The target is a PadR family transcriptional regulator from Streptomyces sp. NBC_01455.

Target sequence: MTNIRLTKPTIAVLEALLAATAEAPAWGLSICRDADLGPGTVYPILDRLAERGWVTSREETGPHPGRPPRRFYELTGAGRQQVKSALQVRRTRRFGMGLAGGAS

Starting nanobody, numbered sequentially along the chain: QVQLVESGGRLVQTGGSLRLSCAASGDTVTTYLMGWFRQAPGKEREFVAAIIWKRDKIYYADSVAGRFTISRDNAKNTVALQMNSLKPEDTAIYYCAALAKDPSGRWSDYWGQGTQVTVSS

Folding the sequences together gives this model.
């Protein structure tokens, strides 16, 4: 088991990150919208995920006229594997099947 | 097109108070969030305070909770930030920000030009 607790807000943030693509990257405010959470909840979750190596971030380097640069967030390869495994186990326990989700 | 204009930033002494204001103009269909971020020299932009518009829920960063108060005027899409018990660590450019849907149905983030707040010892 990972050392990150999968609270409902944390799952919502992780699902928003899973949905992001290179063409539609995630940043703090877009994650707030997609997770239906406020910044006071989302940013501490992102900090914890980054501390654990599940998430990495980069500052926007292209043109951003009229605004500050965004900080884009994405799951690391390790983070993606951990999230998929954790969500699979959670689904198995929820349905009471007892299957070992981590085997696949 | 949404435009945000901040006002109220200035030099104040430690322990002082300051009120920032932000007016939004232009056409939006739906506002999700409106609030304040700040960026100190050499540091990353950080969240300060925000209102989730539809639910009227207010969020503060831990570093400002109890000292800052965010408020809104629904009729004018206006937010204000009352800053009390100011510390040198509050020195930053303060940005008003909004996440809103434009008339074409696309979500966009909108930012003001920033207003400088300087807290001297």
């Amino acid at each position: 088991m990972t050392n990150i607790r999968l609270t409902k807000p944390t799952i919502a943030v992780l699902e928003a990150l899973l949905a992001a693509t290179a063409e539609a990257p995630a940043w703090g405010l877009s994650i707030c919208r997609d997770a239906d959470l406020g910044p006071g909840t989302v940013y501490p979750i992102l900090d914890r995920l980054a501390e654990r190596g599940w998430v990495t971030s980069r500052e926007e380097t292209g043109p951003h006229p009229g605004r500050p640069p965004r900080r884009f967030y994405e799951l690391t390869g390790a983070g993606r594997q951990q999230v998929k495994s954790a969500l699979q186990v959670r689904r198995t326990r929820r349905f009471g099947m007892g299957l070992a989700g981590g085997a696949s | 097109q949404v435009q945000l204009v901040e006002s109220g930033g200035r030099l104040v002494q430690t322990g002082g108070s300051l009120r920032l204001s932000c007016a939004a103009s232009g056409d939006t269909v739906t506002t999700y969030l409106m609030g304040w971020f700040r960026q100190a020299p050499g540091k990353e932009r950080e969240f300060v305070a925000a209102i989730i518009w539809k639910r009227d829920k207010i969020y503060y960063a831990d570093s400002v909770a109890g000292r800052f108060t965010i408020s809104r005027d629904n009729a004018k899409n206006t937010v204000a930030l009352q800053m009390n018990s100011l510390k040198p660590e509050d020195t930053a450019i303060y940005y008003c920000a909004a996440l809103a849907k434009d008339p074409s149905g696309r979500w966009s983030d909108y930012w003001g030009q920033g207003t400088q707040v300087t807290v001297s010892s």

All structures and binding changes described here are computational predictions, not measurements.

## Variant 1: Asp109Phe

Replacing Asp109 in the binder's CDR3 with Phe gives a large predicted loss relative to the starting design, which remains the parent sequence. Asp109 rests against target Trp27 and forms a salt bridge with target Arg70. Phe cannot pair with that positive charge, which may be why the variant has no reliable modelled placement.

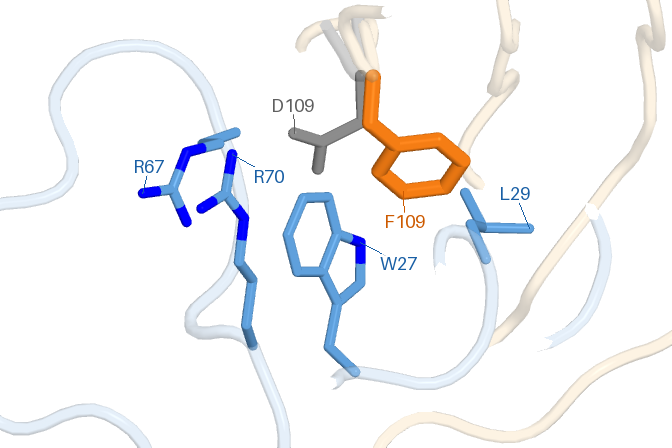
Asp109Phe overlaid on the parent complex near target Trp27, Leu29, Arg67 and Arg70, with the old side chain gray, the new one orange and target residues blue. Only one of the repeated predictions is pictured each time, with dashes for its possible hydrogen bonds; the discussion ignores those that don't recur across predictions.

## Variant 2: Tyr32Gly

With Tyr32Gly in CDR1, computed binding goes down. The tyrosine lies against target Cys32 and Arg33 and hydrogen bonds to target Asp36 and the backbone of Cys32 and Leu37. Glycine has no side chain to supply these contacts, and the variant's docking is uncertain. Tyr32 is retained.

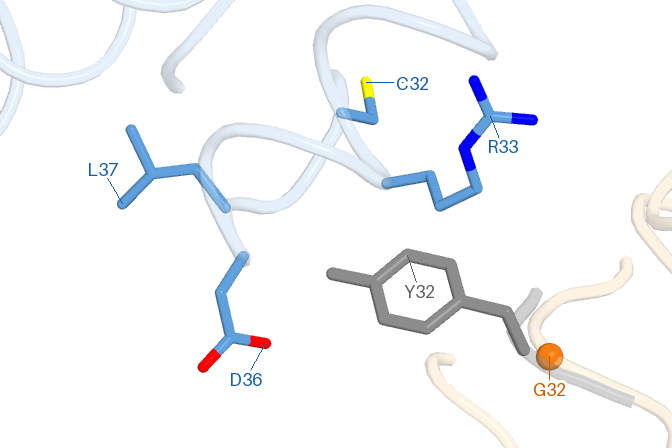
Tyr32Gly beside target Cys32, Arg33, Asp36 and Leu37.

## Variant 3: Leu33Val

The CDR1 replacement Leu33Val is computed to be strongly unfavorable and is dropped. Leu33 makes nonpolar contacts with target Leu29 and Pro39. Valine is also hydrophobic, but it is shorter and branches next to the backbone, so it may not reach this surface. No dependable complex is available to confirm that reading.

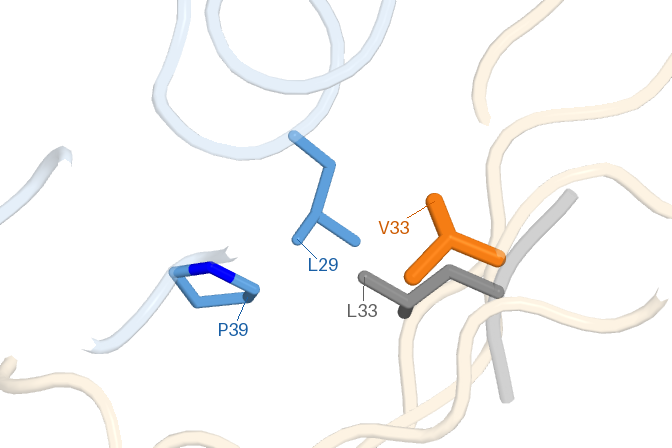
Leu33Val beside target Leu29 and Pro39.

## Variant 4: Arg55Lys

Arg55Lys, in CDR2, outperforms the parent sequence in silico and is carried forward. Lysine keeps the positive charge and the salt bridge that arginine makes with target Asp36, while binder Asp109 loses its contact with target Trp27. These contacts do not explain the improvement.

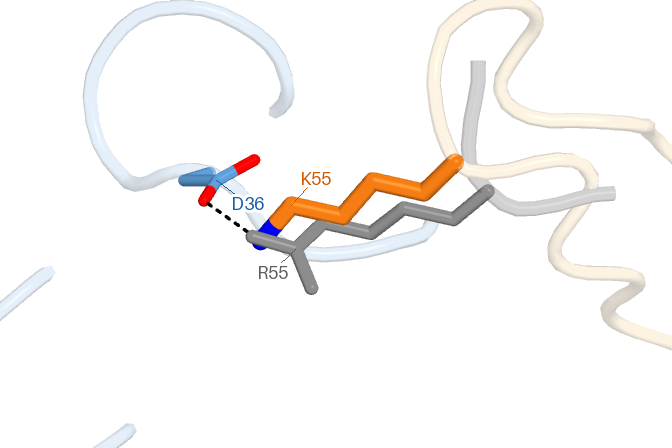
Arg55Lys beside target Asp36.

## Variant 5: Tyr32Trp

A predicted gain follows from Tyr32Trp in CDR1, and the variant becomes the parent sequence. Tryptophan preserves the contact with target Cys32 and Arg33 but gives up tyrosine's hydrogen bonds to target Asp36 and the Cys32 backbone. Together with the glycine result, this suggests that a broad aromatic face against the helix matters more than those bonds.

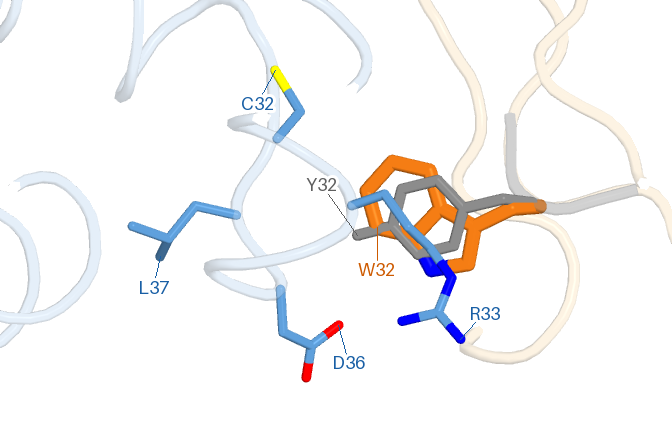
Tyr32Trp beside target Cys32, Arg33, Asp36 and Leu37.

## Variant 6: Trp32Arg, Leu99Tyr and Asp109Ala

Combining Trp32Arg in CDR1 with Leu99Tyr and Asp109Ala in CDR3 sends computed binding sharply down, and none is kept. In the parent sequence, Trp32 covers target Cys32 and Arg33, Leu99 meets target Leu29 and Arg33, and Asp109 pairs with target Arg67 and Arg70.

The variant cannot be placed with confidence. A positive charge near target Arg33, extra bulk at binder position 99 and the missing carboxylate could each contribute.

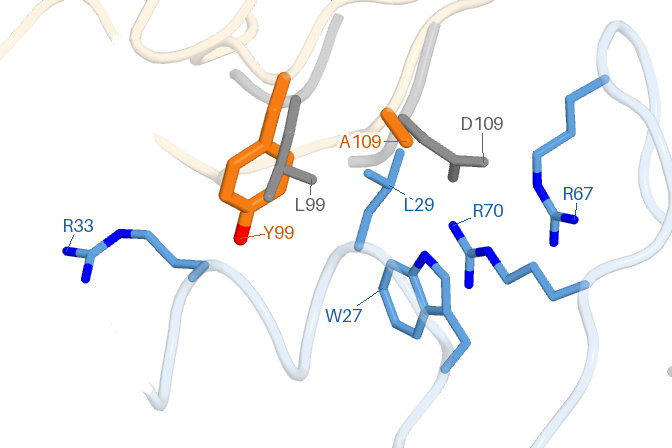
Leu99Tyr and Asp109Ala overlaid on the parent complex near target Trp27, Leu29, Arg33, Arg67 and Arg70.

## Variant 7: Ile52Arg and Asp109Glu

The variant carrying Ile52Arg in CDR2 and Asp109Glu in CDR3 scores above the parent sequence, and both replacements are adopted. Ile52 only grazes target Gly38, whereas Arg52 forms a salt bridge with target Asp36, which binder Lys55 relinquishes. Glu109 trades aspartate's salt bridges to target Arg67 and Arg70 for contact with target Trp27 and Leu29 and a hydrogen bond to the Leu29 backbone. That residue lies near the start of a helix, where free backbone amides suit a carboxylate.

Binder Tyr95, Leu99 and Trp111 gain contacts with target Pro68, Ser30 and Arg70, respectively, while binder Leu33 loses target Leu29 and binder Phe47 loses target Tyr43. Neither replacement can be credited alone.

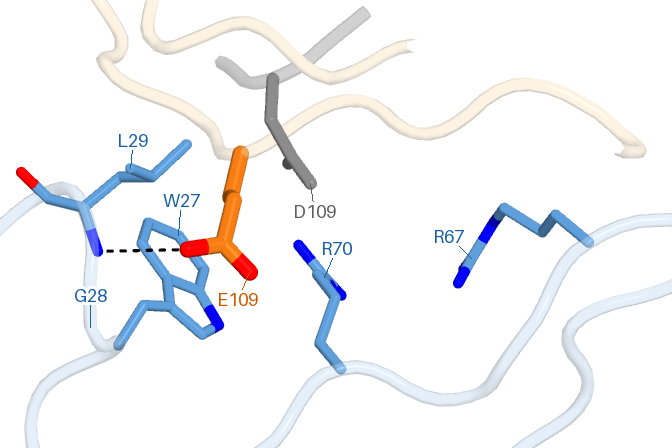
Asp109Glu beside target Trp27, Gly28, Leu29, Arg67 and Arg70.

## Variant 8: Asp56Gly, Trp107Tyr and Ser108Thr

Computed binding goes up with Asp56Gly in CDR2 plus Trp107Tyr and Ser108Thr in CDR3, and all three enter the parent sequence. Binder position 56 makes no persistent contact before or after, and Tyr107 lies against target Arg33 as the tryptophan does.

The clearest difference is at binder position 108, where serine only brushes target Trp27 and Arg70 but threonine hydrogen bonds to both. Its methyl group may help orient the hydroxyl, although the result belongs to the set as a whole.

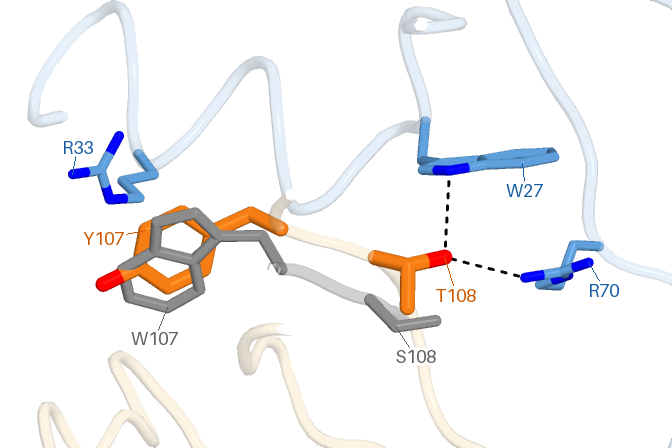
Trp107Tyr and Ser108Thr beside target Trp27, Arg33 and Arg70.

## Variant 9: Glu109Ile

Glu109Ile in CDR3 produces a large predicted loss and is discarded. In the parent sequence, Glu109 fits against target Trp27, Leu29 and Arg70 and hydrogen bonds to the backbone of target Gly28 and Leu29. Isoleucine's side chain cannot accept such bonds, and no trustworthy binding geometry emerges. As with phenylalanine earlier, the inference is that a hydrophobic group cannot stand in for the acid.

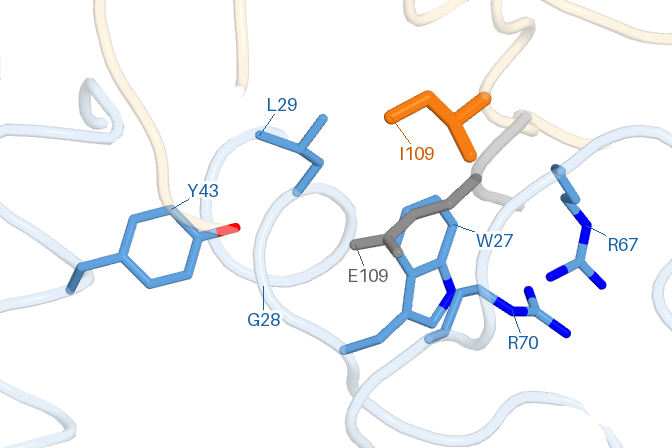
Glu109Ile beside target Trp27, Gly28, Leu29, Tyr43, Arg67 and Arg70.

## Variant 10: Tyr59Trp

Tyr59Trp in CDR2 leaves computed binding essentially unchanged, so Tyr59 stays. Both rings lie over target Gly38 and Pro39, and the variant adds a contact between binder Arg106 and target Glu23. Glycine and proline offer a low surface that suits a flat ring, and the larger one apparently adds little.

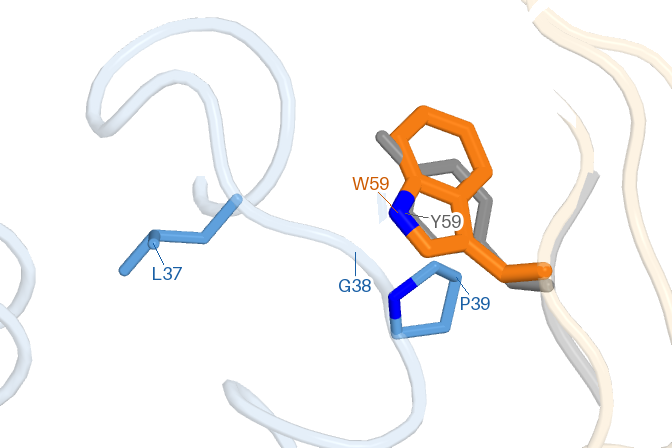
Tyr59Trp beside target Leu37, Gly38 and Pro39.

## Variant 11: Tyr59Arg

With Tyr59Arg at the same CDR2 position, the binder scores far below the parent sequence, which is kept. Arginine has no lasting hold on the target, leaving target Gly38 and Pro39 without their aromatic partner.

In CDR3, Leu99 loses contact with target Ser30, and hydrogen bonds disappear from Thr108 to target Trp27 and from Glu109 to the target Gly28 backbone. Gains elsewhere, including a restored salt bridge between binder Lys55 and target Asp36, do not compensate. The ring may therefore help seat the whole interface.

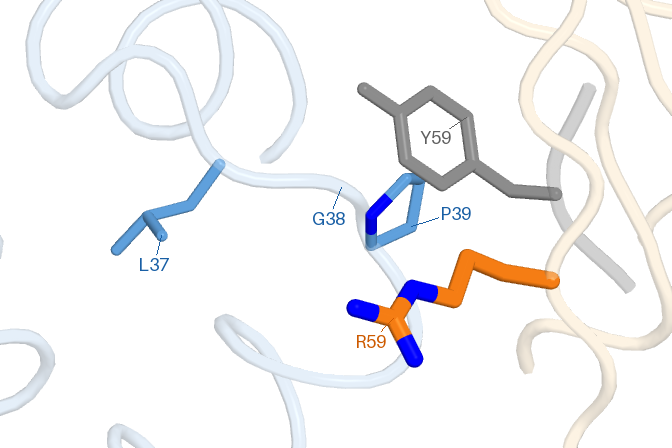
Tyr59Arg beside target Leu37, Gly38 and Pro39.

## Variant 12: Leu33Phe, Tyr59Arg and Tyr107Thr

Leu33Phe, Tyr59Arg and Tyr107Thr, one in each CDR, together underperform in silico and are not retained. The binder settles in a different position. Phe33 reaches target Leu29 as well as Pro39, Arg59 meets target Gly40 instead of Gly38 and Pro39, and Thr107 still touches target Arg33. Binder Trp32 exchanges target Cys32 for Asp36, and binder Leu99 loses target Leu29 and Ser30.

The predicted loss is milder than with Tyr59Arg alone, so one or both of the other replacements may partly offset it.

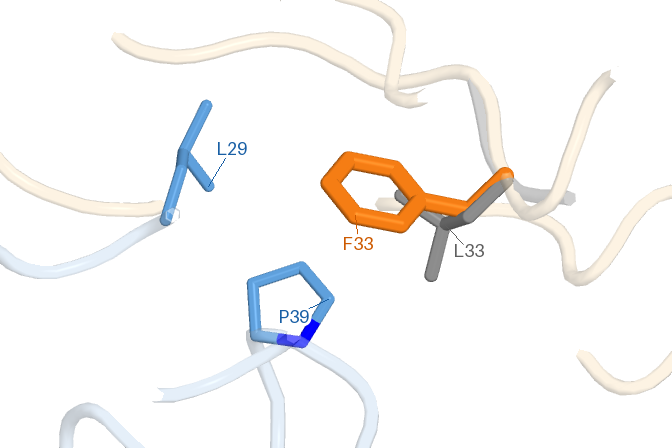
Leu33Phe beside target Leu29 and Pro39, with the parent binder overlaid on the variant's pose.

## Variant 13: Trp32Gln and Tyr59His

Pairing Trp32Gln in CDR1 with Tyr59His in CDR2 is computed to be highly unfavorable, and the parent sequence stands. Gln32 does not sustain tryptophan's contacts with target Cys32 and Arg33, whereas His59 still covers target Gly38 and Pro39 and adds Gly40.

The binder moves, and Glu109 gains a salt bridge with target Arg70 but loses its bond to the target Gly28 backbone. Binder Thr108 also parts from its hydrogen bond to target Trp27. Removal of the Trp32 ring is a plausible cause, though it is not isolated here.

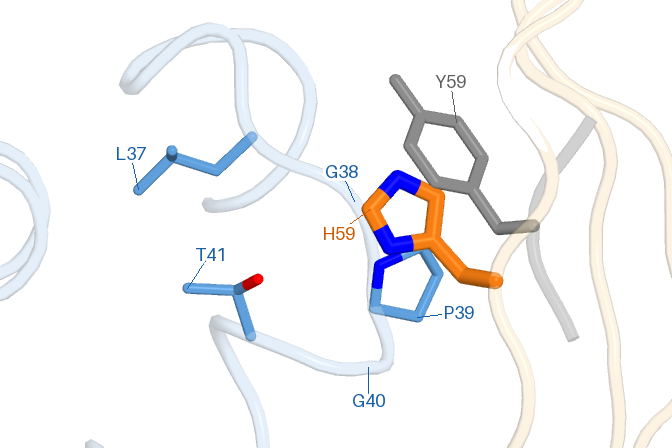
Tyr59His beside target Leu37, Gly38, Pro39, Gly40 and Thr41.

## Variant 14: Tyr59Asn and Ala98Trp

Computed binding falls steeply with Tyr59Asn in CDR2 and Ala98Trp in CDR3, and both are set aside. Asn59 touches target Gly38 and Gly40 and hydrogen bonds to the Gly40 backbone, but lacks tyrosine's contact with target Pro39. Ala98 skims target Leu29, while the much larger Trp98 finds no consistent partner.

Binder Thr108 loses its hydrogen bonds to target Trp27 and Arg70, and binder Leu99 loses target Ser30. Either the missing ring or the added bulk could be unsettling CDR3.

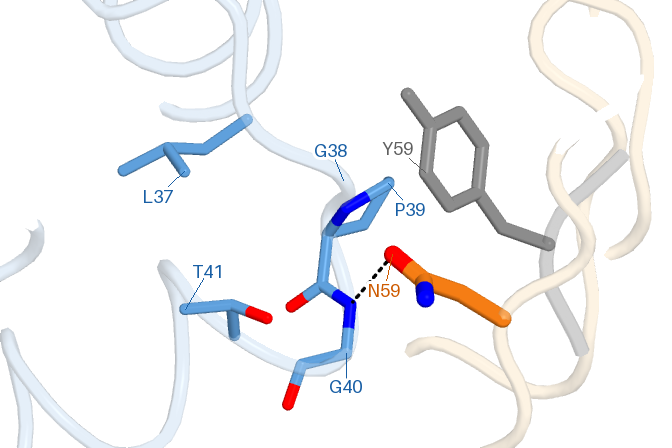
Tyr59Asn beside target Leu37, Gly38, Pro39, Gly40 and Thr41.

## Variant 15: Arg52Pro, Tyr59Arg and Tyr107Arg

A large predicted loss accompanies Arg52Pro and Tyr59Arg in CDR2 with Tyr107Arg in CDR3, so none is adopted. The variant has no well-defined bound arrangement. Proline cannot reproduce the Arg52 salt bridge with target Asp36, and Arg107 puts a like charge where tyrosine rests against target Arg33. Since Tyr59Arg alone is strongly unfavorable in the predictions, the cost of the other two is unknown.

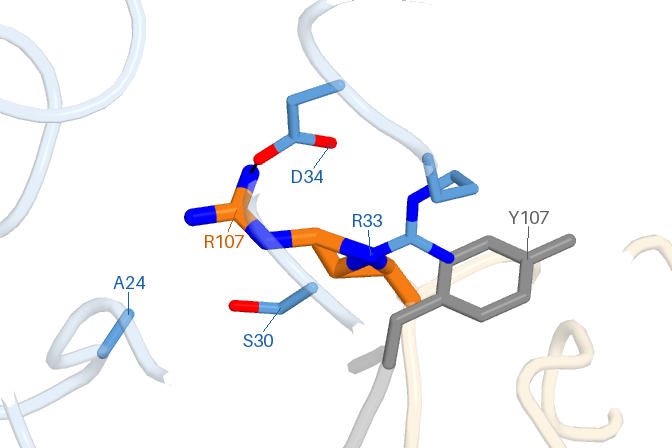
Tyr107Arg beside target Ala24, Ser30, Arg33 and Asp34.

## Variant 16: Trp32Ile and Leu99Val

The combination of Trp32Ile in CDR1 and Leu99Val in CDR3 underperforms by a wide margin in silico and is dropped. The original side chains share one target helix, Trp32 at Cys32 and Arg33, and Leu99 at Leu29, Ser30 and Arg33. Both replacements are hydrophobic but smaller and beta-branched, so they may cover it poorly. The modelled complex is too uncertain to show which matters more.

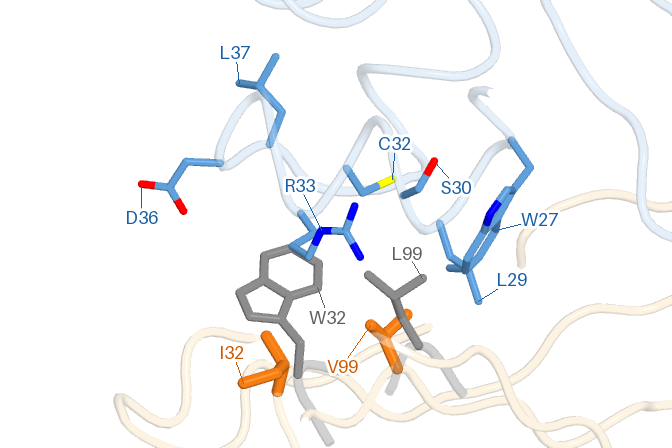
Trp32Ile and Leu99Val beside target Trp27, Leu29, Ser30, Cys32, Arg33, Asp36 and Leu37.

## Variant 17: Leu99Gln

Leu99Gln in CDR3 scores far below the parent sequence, and leucine is retained. Glutamine still touches target Leu29 and Arg33 and adds a hydrogen bond to the Leu29 backbone, but loses target Ser30. Binder Thr108 no longer bonds to target Trp27 or Arg70, nor binder Glu109 to the target Gly28 backbone. Leucine's nonpolar shape seems to support the surrounding CDR3 contacts in a way the polar amide does not.

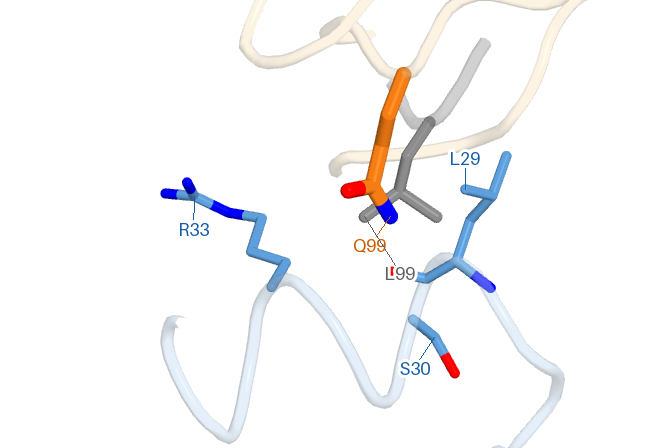
Leu99Gln beside target Leu29, Ser30 and Arg33.

## Variant 18: Thr108Ile

Thr108Ile in CDR3 is about neutral for computed binding, and Thr108 stays. Isoleucine replaces the hydrogen bonds to target Trp27 and Arg70 with nonpolar contact against Trp27. Binder Glu109 and Trp111 no longer press against target Arg70, although Glu109 gains a backbone hydrogen bond with it. The threonine hydroxyl thus appears dispensable, and its lost bonds in other variants may be a symptom of wider rearrangement.

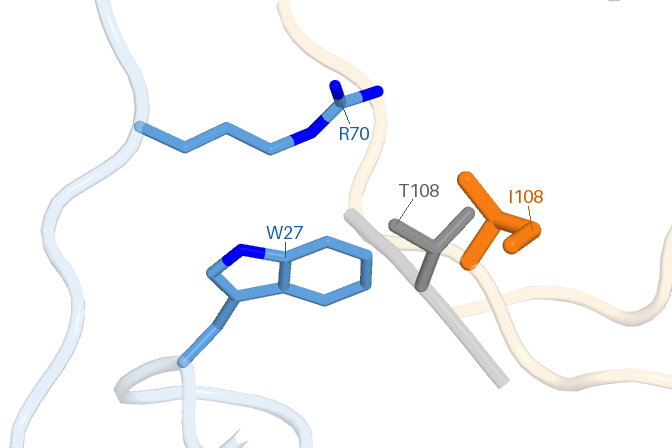
Thr108Ile beside target Trp27 and Arg70.

## Variant 19: Tyr59Asp, Ala97Gly and Leu99Pro

Tyr59Asp in CDR2, with Ala97Gly and Leu99Pro in CDR3, is computed to be strongly unfavorable, leaving the parent sequence in place. Asp59 keeps contact with target Gly38 and Pro39 and hydrogen bonds to the Gly40 backbone. Gly97 loses alanine's marginal contact with target Leu29, and Pro99 retains Leu29 but not target Ser30 or Arg33.

Binder Glu109 gains a bond to target Trp27 but loses that to the Gly28 backbone, and the Thr108 bonds vanish. Glycine and proline could both reshape CDR3, but their effects cannot be separated from that of Asp59.

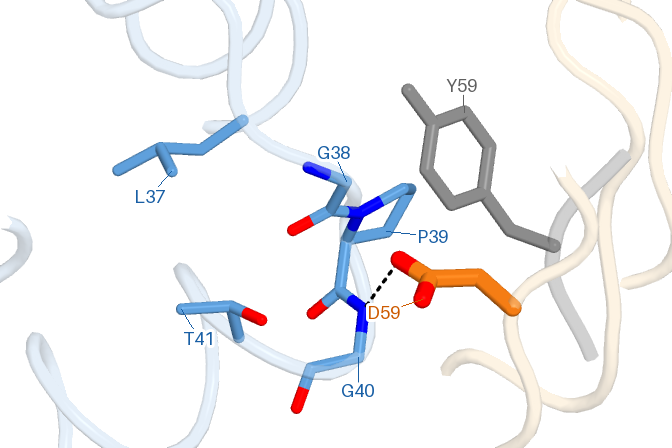
Tyr59Asp beside target Leu37, Gly38, Pro39, Gly40 and Thr41.

## Final design

Variant 8 is the best overall, with a confidently modelled interface and a large predicted gain over the starting design. It carries Tyr32Trp, Ile52Arg, Arg55Lys, Asp56Gly, Trp107Tyr, Ser108Thr and Asp109Glu.

Final sequence: QVQLVESGGRLVQTGGSLRLSCAASGDTVTTWLMGWFRQAPGKEREFVAAIRWKKGKIYYADSVAGRFTISRDNAKNTVALQMNSLKPEDTAIYYCAALAKDPSGRYTEYWGQGTQVTVSS

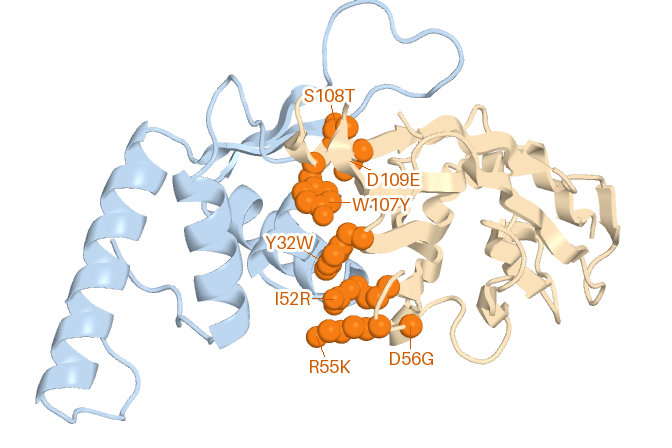
The final complex, with the target pale blue, the binder pale orange and side chains that differ from the start as orange spheres.

## What the predictions favor

Against the target helix bearing Leu29, Cys32 and Arg33, the predictions favor a large aromatic at binder position 32, with Trp ahead of Tyr, and leucine at 99. Target Gly38 and Pro39 suit Tyr or Trp at binder position 59, supported by leucine at 33. Binder position 109 favors an acid, which can engage either the nearby target arginines or the backbone of target Gly28 and Leu29.

Binder Arg52 opposite target Asp36 and binder Tyr107 against target Arg33 belong to favorable combinations, though neither is tested alone. Binder position 108 accepts Thr or Ile. The unvaried framework completes the modelled interface, with Phe37 and Phe47 against target Leu29, Pro39, Gly40 and Tyr43, and Glu44, Arg45, Tyr95 and Trp111 along target Arg67 to Arg71.

The replacements to avoid, as computed, are Gly at binder position 32, Val at 33, Arg at 59, Gln at 99 and hydrophobic residues at 109. At positions 32, 59 and 99, the predictions favor preserving well-fitted aromatic or nonpolar contact over trading it for a new hydrogen bond.